The target was a bacterial transcriptional regulator of the XRE family.

Target sequence: MSDLARSPKQIGSIIRRVRKKRGLSQMELSERTGLRQGTISLIETGNPAARIETLLAVLAALDLDFRISTREPGPSHTDDLEDLFG

Starting minibinder sequence: SPSPEQAKAKIREQFDHHIMQLEMIAGGNPTPEEVADIVDDTGMNLRAFKGTLPELVDELLSKIAEVKKLAAEGKISAEEAIEKLEELKKLAN

The two are predicted to dock like this:
Amino acid sequence: MSDLARSPKQIGSIIRRVRKKRGLSQMELSERTGLRQGTISLIETGNPAARIETLLAVLAALDLDFRISTREPGPSHTDDLEDLFG
Amino acid sequence: SPSPEQAKAKIREQFDHHIMQLEMIAGGNPTPEEVADIVDDTGMNLRAFKGTLPELVDELLSKIAEVKKLAAEGKISAEEAIEKLEELKKLAN
Repeated sequence: MSDLARSPKQIGSIIRRVRKKRGLSQMELSERTGLRQGTISLIETGNPAARIETLLAVLAALDLDFRISTREPGPSHTDDLEDLFG
Repeated sequence: SPSPEQAKAKIREQFDHHIMQLEMIAGGNPTPEEVADIVDDTGMNLRAFKGTLPELVDELLSKIAEVKKLAAEGKISAEEAIEKLEELKKLAN
């Protein structure tokens, strides 16, 4: 199941949720990735200073894929427009 | 292994770290779940120090669980959660 993320904050929230669901502390994820705990915190809070390469390393450690798709109108009040994009 | 004083310093760093995370989201109208998750992470990171300071860590984990519950129920703001975590940090002085 994919999560919709249109902002650094939304991406960070997804990462924190998956990390916690796996029972990992930020320190434990830091050990697994070789990244500093502060770097993981920047990603999870959506701080714009986080590097894309660092984000990808965290995603890989959590078995998450980063997919790019055509943007759809807001999901809360729109009909399914996937048929229009094919 | 770290001395008790080294472990206390690291515990205080964890509080500062998570307080900073709460400060970063406080201006963005965070949800109760977002506040509670950061409070919970404070406790998760303190588990590393239980071997050195078991009584202090157990007390802190119990009190952090109380703050997490209040945050999850929407009874405290991010700013109030910060205040409560700052008070708990003093136990590691």

All structures and binding changes described here came from a model's predictions for each variant, and none was measured.

With H17F, D37E, D40E and D41I in place, predicted binding was weaker than for the starting sequence. On the binder's first helix, His17 had hydrogen-bonded to target Gln26. On its second, Asp37 had rested against target Arg16 and Lys20, Asp40 had formed a salt bridge with Lys20, and Asp41 had bridged to Arg19 and Lys20. Removing an acid from this basic patch was a plausible cost, but the model could not place the variant reliably, and no single change could be blamed.

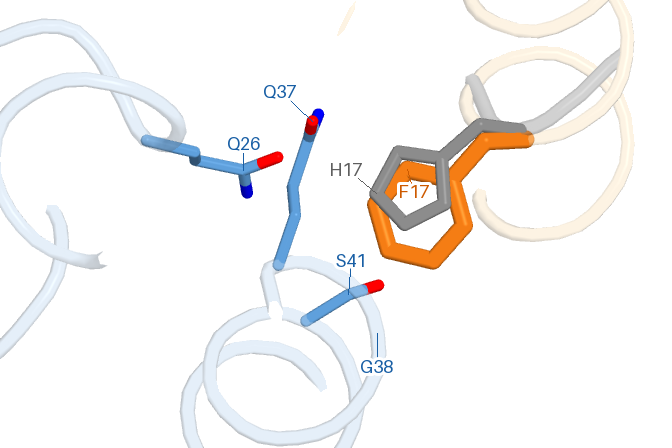
H17F overlaid on the parent pose near target Gln26, Gln37 and Ser41, with the old side chain gray, the new one orange and target residues blue. Throughout, dashed lines are the polar contacts of just the one model drawn; the text follows the consensus of the predictions, so the two can differ.

Our model estimated that Q14N, G28E, M44L and F49L together diminished binding. Binder Gln14 had hydrogen-bonded to target Gln37, while binder Met44 had lain along target Gly23, Leu24 and Ser25. The other two positions had only grazed the target. Asparagine and leucine both have less reach than the residues they replaced, which may have mattered, although the new pose was too uncertain to tell.

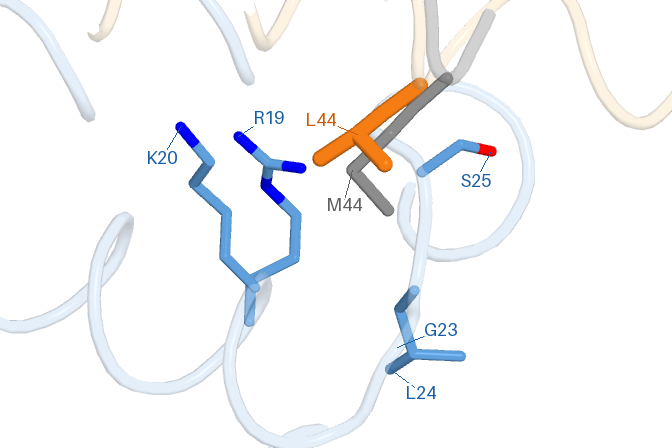
M44L beside target Lys20, Gly23, Leu24 and Ser25.

Under H18R, the computed affinity moved downward. Binder His18, on the first helix, had only brushed target Gln26 and Gln37, so its contacts did not explain the loss. No dependable pose emerged, and a long cation may have been unwelcome near the target's basic residues.

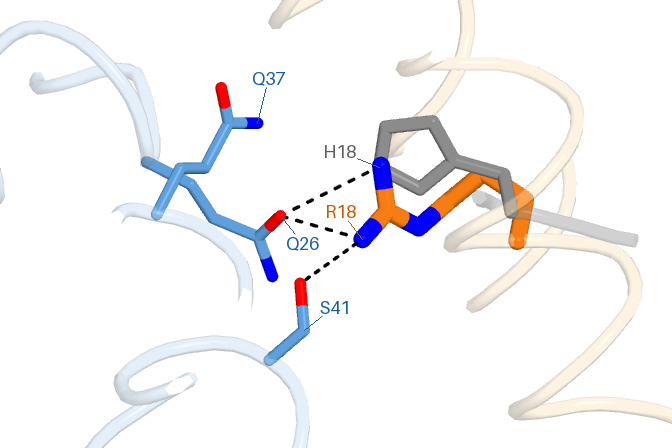
H18R near target Gln26, Gln37 and Ser41.

The combination of D37W, M44N, N45Q and F49W hurt predicted binding. All lay on the binder's second helix, where Asn45 had hydrogen-bonded to the backbone of target Gln26 and Met27. The design lengthened that side chain, made the nonpolar Met44 short and polar, and introduced two bulky rings. Any of these could have disturbed the fit, which the model left unresolved.

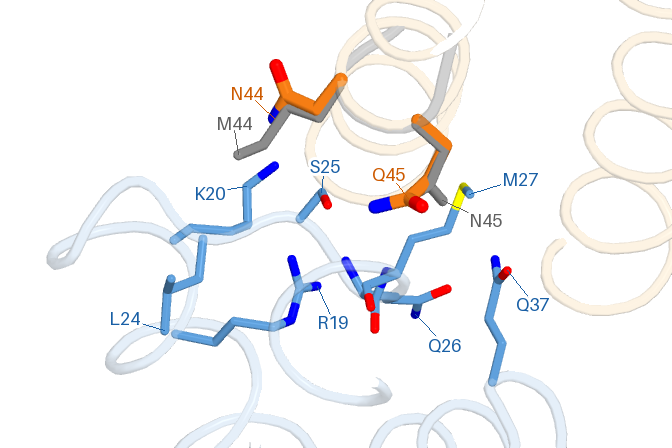
N45Q and M44N overlaid on the parent pose near target Leu24, Ser25, Gln26 and Met27.

Modelled binding under D37G, D41E, M44N and A48L was impaired, again without a reliable pose. Binder Asp41 kept its charge as glutamate but gained length, and binder Ala48, which had skimmed target Met27, grew larger. Glycine removed the binder's Asp37 side chain from beside target Arg16 and Lys20. Met44 had now been replaced in several weaker designs, though never alone.

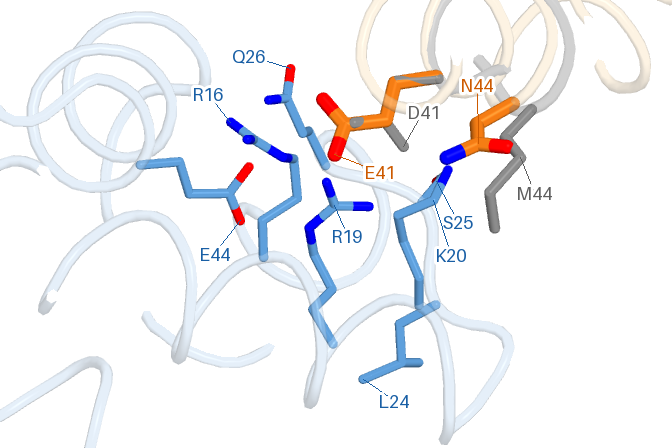
D41E and M44N overlaid on the parent pose near target Arg16, Arg19, Lys20 and Leu24.

With Q21E in place, predicted binding was far stronger than for the starting sequence. Binder Gln21, on the first helix, had hydrogen-bonded to target Ser41 and nestled against Ser41 and Thr45. Glutamate kept these contacts and added a salt bridge to target Arg16 and a hydrogen bond to Gln26. Binder Asp41 also gained a bridge to Arg16. Adding charge without changing shape apparently outweighed the nearby like charge of target Glu44. This design became the parent sequence.

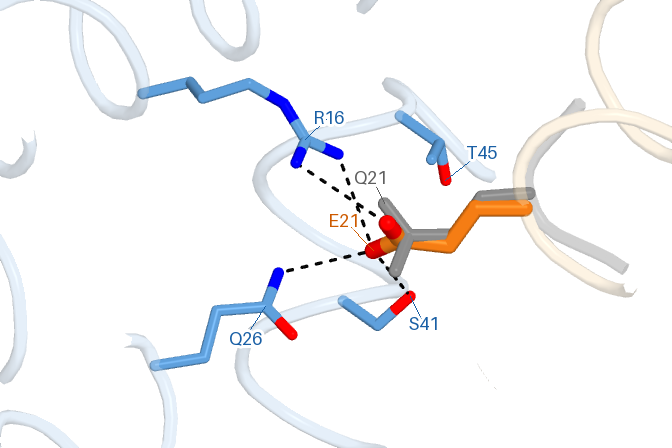
Q21E among target Arg16, Gln26, Ser41 and Thr45.

Our model estimated that E34M, D37Y, D41S and R47K greatly diminished binding. Binder Glu34 had paired with target Lys9, and binder Asp41 with Arg16, Arg19 and Lys20. Binder Arg47 had reached target Glu28 and the backbone of Gly23. No trustworthy pose remained, and stripping three acids from the helix facing the basic patch seemed the likeliest cause.

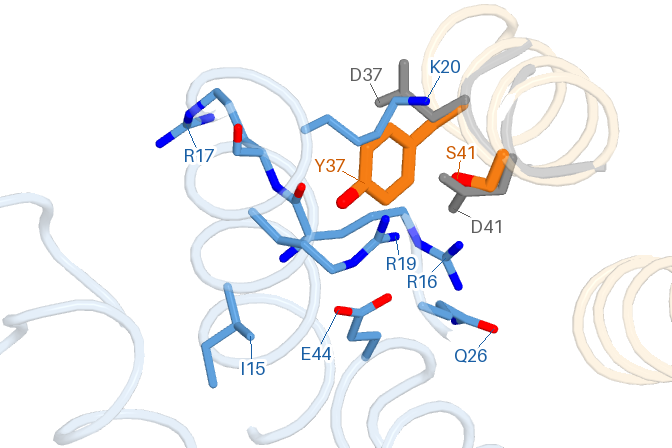
D41S and D37Y overlaid on the parent pose near target Arg16, Arg19 and Lys20.

Under H17N, the computed affinity moved sharply downward. Binder His17 had hydrogen-bonded to target Gln26 and leaned on Gln37, whereas the smaller asparagine only grazed Gln37. Binder Glu21 also no longer sat close to target Glu44. The lost contacts may have contributed in this parent sequence, but did not establish a need for histidine.

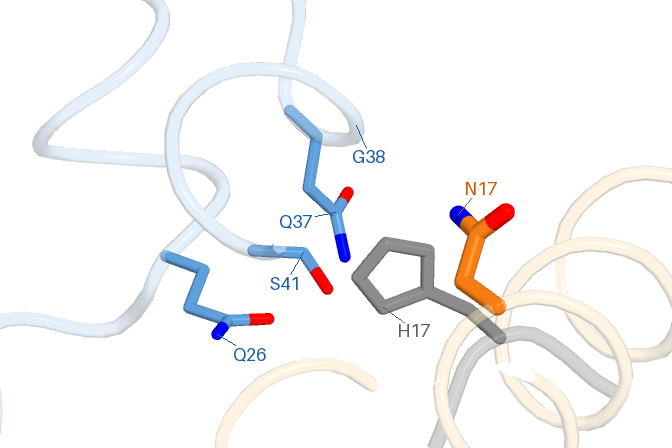
H17N near target Gln26, Gln37, Gly38 and Ser41.

The P4K, H17I, H18A and R47Q changes were together roughly neutral for predicted binding, and the parent sequence was kept. Binder Ile17 still leaned on target Gln37 but could not hydrogen-bond to Gln26. Binder Ala18 and Gln47 lost their predecessors' contacts, and position 4 had none before or after. Neither the His17 hydrogen bond nor the Arg47 salt bridge therefore appeared essential.

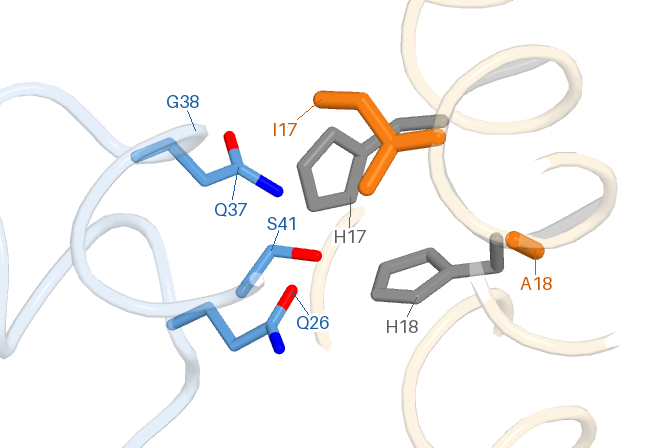
H17I and H18A near target Gln26, Gln37 and Ser41.

Modelled binding under M24R, N45G, R47Q and S77N was improved. Binder Met24, on the first helix, had simply rested against target Thr45. Arginine, with its long stem and hydrogen-donating tip, bonded to target Ser41 and Thr45 and lay against Leu42. Meanwhile, binder Gly45 gave up the asparagine's hydrogen bonds to target Ser25, Gln26 and Met27, Gln47 lost contact, and loop residue 77 stayed out of the interface. Arg24 was the likeliest source of the gain, although it was not isolated. All four changes entered the parent sequence.

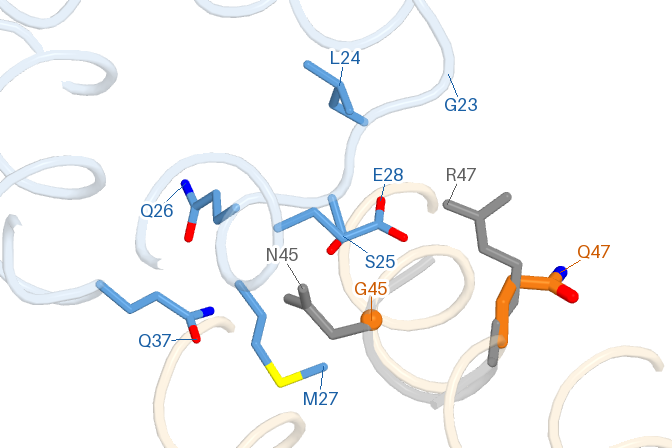
N45G and R47Q near target Gly23, Ser25, Gln26, Met27 and Glu28.

With H17S, H18N, E21Q and I38E in place, predicted binding was far weaker than for the parent sequence, and the pose became uncertain. Binder His17 and His18 had touched target Gln37 and Gln26, respectively, and binder Ile38 had brushed Arg16. E21Q reversed the earlier gain by removing the charge that paired with Arg16, making it the leading suspect.

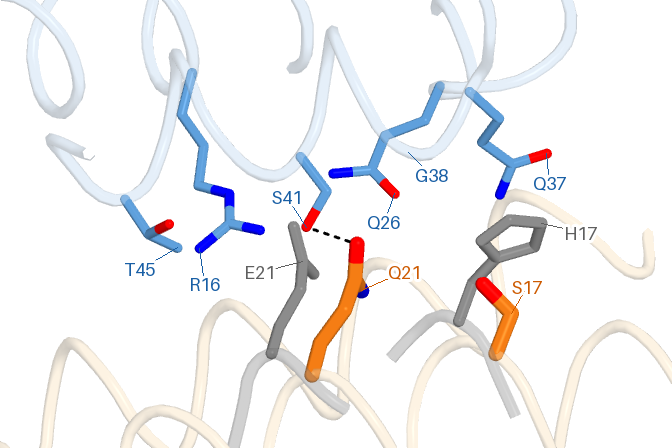
E21Q and H17S near target Arg16, Gln26, Gln37 and Ser41.

Our model estimated that E21T, R24T, E34Y and D41Q greatly diminished binding. The binder lost acids that had paired with target Lys9, Arg16, Arg19 and Lys20, along with the arginine that had reached Ser41 and Thr45. Neutral replacements could not form those salt bridges, which probably helped explain why the model found no convincing arrangement.

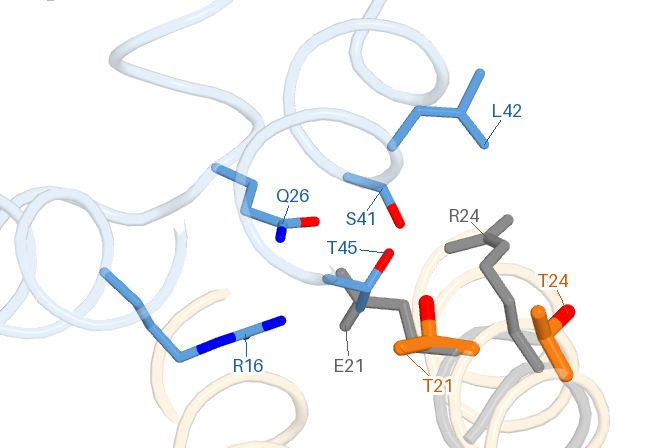
E21T and R24T overlaid on the parent pose near target Arg16, Ser41, Leu42 and Thr45.

Under R24K, E34A, D37E and M44L, the computed affinity moved steeply downward, and the binder could not be placed with confidence. Alanine removed the acid that had paired with target Lys9. The other changes looked conservative, but lysine lacks arginine's broad hydrogen-bonding tip, glutamate is longer than aspartate, and leucine branches where methionine had stretched along target Lys20 and Gly23 to Ser25. Their separate effects remained unknown.

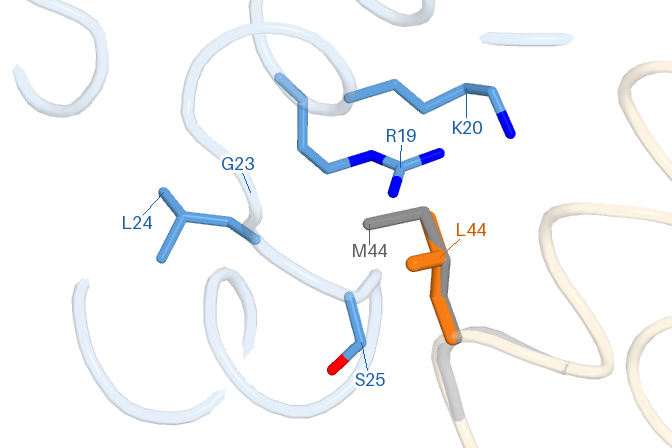
M44L overlaid on the parent pose near target Lys20, Gly23, Leu24 and Ser25.

The K10M, H17N, T42V and I64V changes together helped predicted binding, and all entered the parent sequence. In the preceding parent, binder His17 had only leaned on target Gln37. Asparagine kept that contact and added a hydrogen bond to Gln26, while the other three positions made no lasting contact before or after. H17N alone had been very costly earlier, so its effect probably depended on the surrounding sequence, and the accompanying changes may have contributed indirectly.

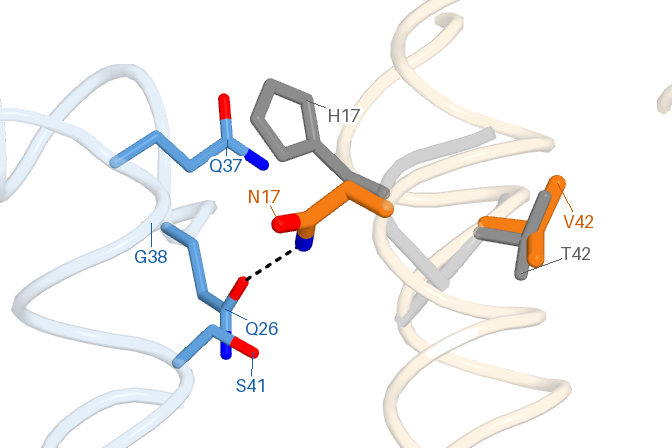
H17N and T42V, shown with target Gln26, Gln37, Gly38 and Ser41.

Modelled binding under E21L was severely impaired, with no reliable pose. Leucine could replace neither binder Glu21's salt bridge to target Arg16 nor its hydrogen bonds to Gln26 and Ser41. Together with the gain from Q21E, this suggested that the site favored a negative charge.

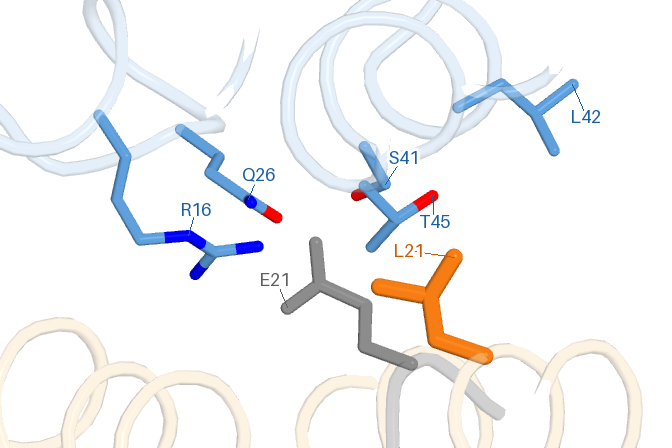
E21L among target Arg16, Gln26, Ser41 and Thr45.

With D40W in place, predicted binding was far weaker than for the parent sequence. Binder Asp40 had lain against target Lys20 and formed a salt bridge with it, whereas tryptophan made only glancing contact. The binder also lost Glu34's bridge to target Lys9, Asp37's packing against Lys20 and Ile25's against Thr45, suggesting a wider loosening of the interface.

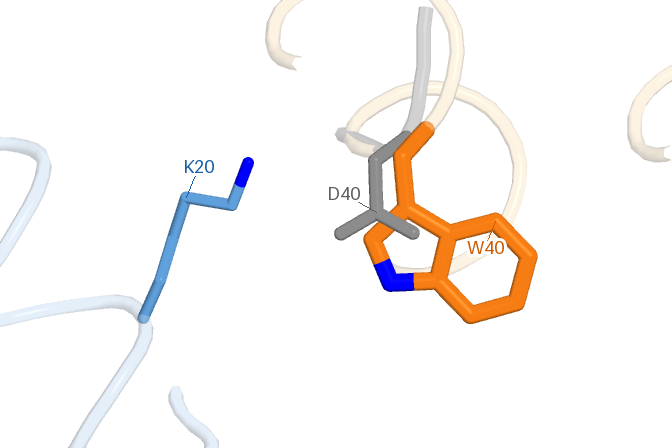
D40W beside target Lys20.

Our model estimated that R24V greatly diminished binding, and it could not settle on a pose. Binder Arg24 had spanned target Ser41, Leu42 and Thr45. Valine is short, cannot hydrogen-bond through its side chain and suits helices less well, and any of these could have contributed.

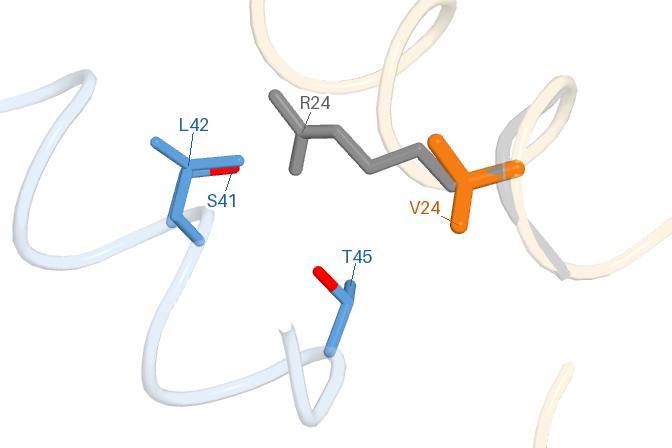
R24V overlaid on the parent pose near target Ser41, Leu42 and Thr45.

Under D40S, the computed affinity moved sharply downward, leaving the pose in doubt. Serine is small and polar but cannot form a salt bridge with target Lys20. Since both a small and a large neutral residue had fared badly at binder position 40, the missing charge was a better explanation than crowding alone.

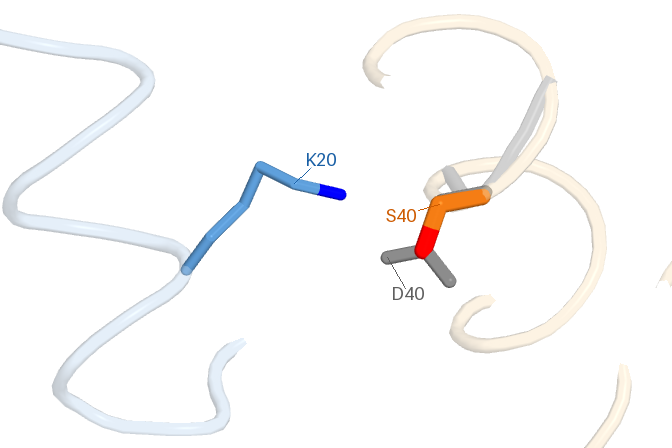
D40S overlaid on the parent pose beside target Lys20.

The P2I, H18A, R24M and V42L changes badly hurt predicted binding and gave no dependable pose. Binder Pro2 and Val42 had made no lasting contact, and His18, which touched target Gln26, had become alanine in an earlier neutral design. Suspicion thus fell on R24M, which kept a long side chain but removed the groups that bonded to target Ser41 and Thr45.

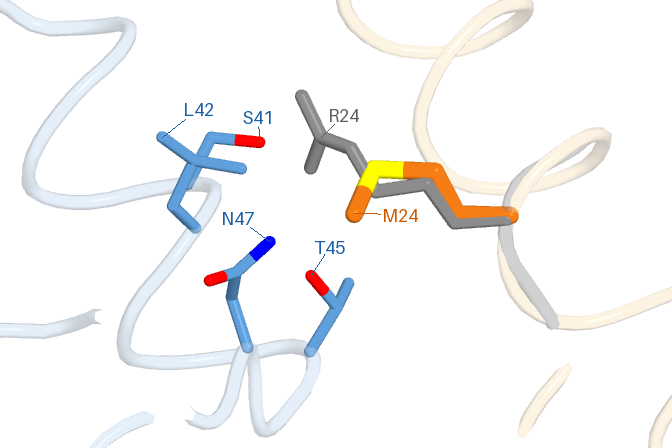
R24M overlaid on the parent pose near target Ser41, Leu42 and Thr45.

The best design carried K10M, H17N, Q21E, M24R, T42V, N45G, R47Q, I64V and S77N. It had a confidently modelled interface and was predicted to bind far better than the starting sequence.

Final sequence: SPSPEQAKAMIREQFDNHIMELERIAGGNPTPEEVADIVDDVGMGLQAFKGTLPELVDELLSKVAEVKKLAAEGKINAEEAIEKLEELKKLAN

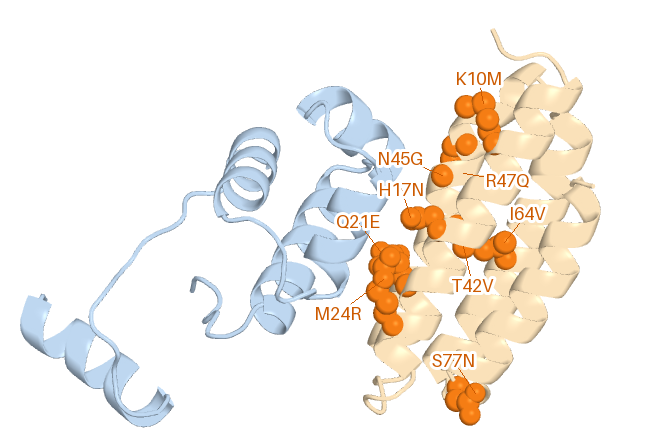
The final complex, with the target pale blue, the binder pale orange and side chains that differ from the start as orange spheres.

Overall, the predictions favored an acidic binder face against the target's basic patch. The clearest evidence was for Glu21, which paired with target Arg16 and hydrogen-bonded to Gln26 and Ser41, and for Asp40, which paired with Lys20. Binder Glu34, Asp37 and Asp41 completed this face opposite target Lys9, Arg16, Arg19 and Lys20, although they were changed only in groups. Binder position 24 favored arginine, long enough to lie against target Leu42 while bonding to Ser41 and Thr45.

Around that core, the best design held Gln14 and Asn17 against target Gln37 and Gln26, Met44 along Gly23 to Ser25, and Phe49 against Met27. Binder position 17 depended on context, and the original contacts at 45 and 47 appeared dispensable. The predictions argued against neutralizing Glu21 or Asp40, replacing Arg24 with a nonpolar residue, or placing arginine at binder position 18.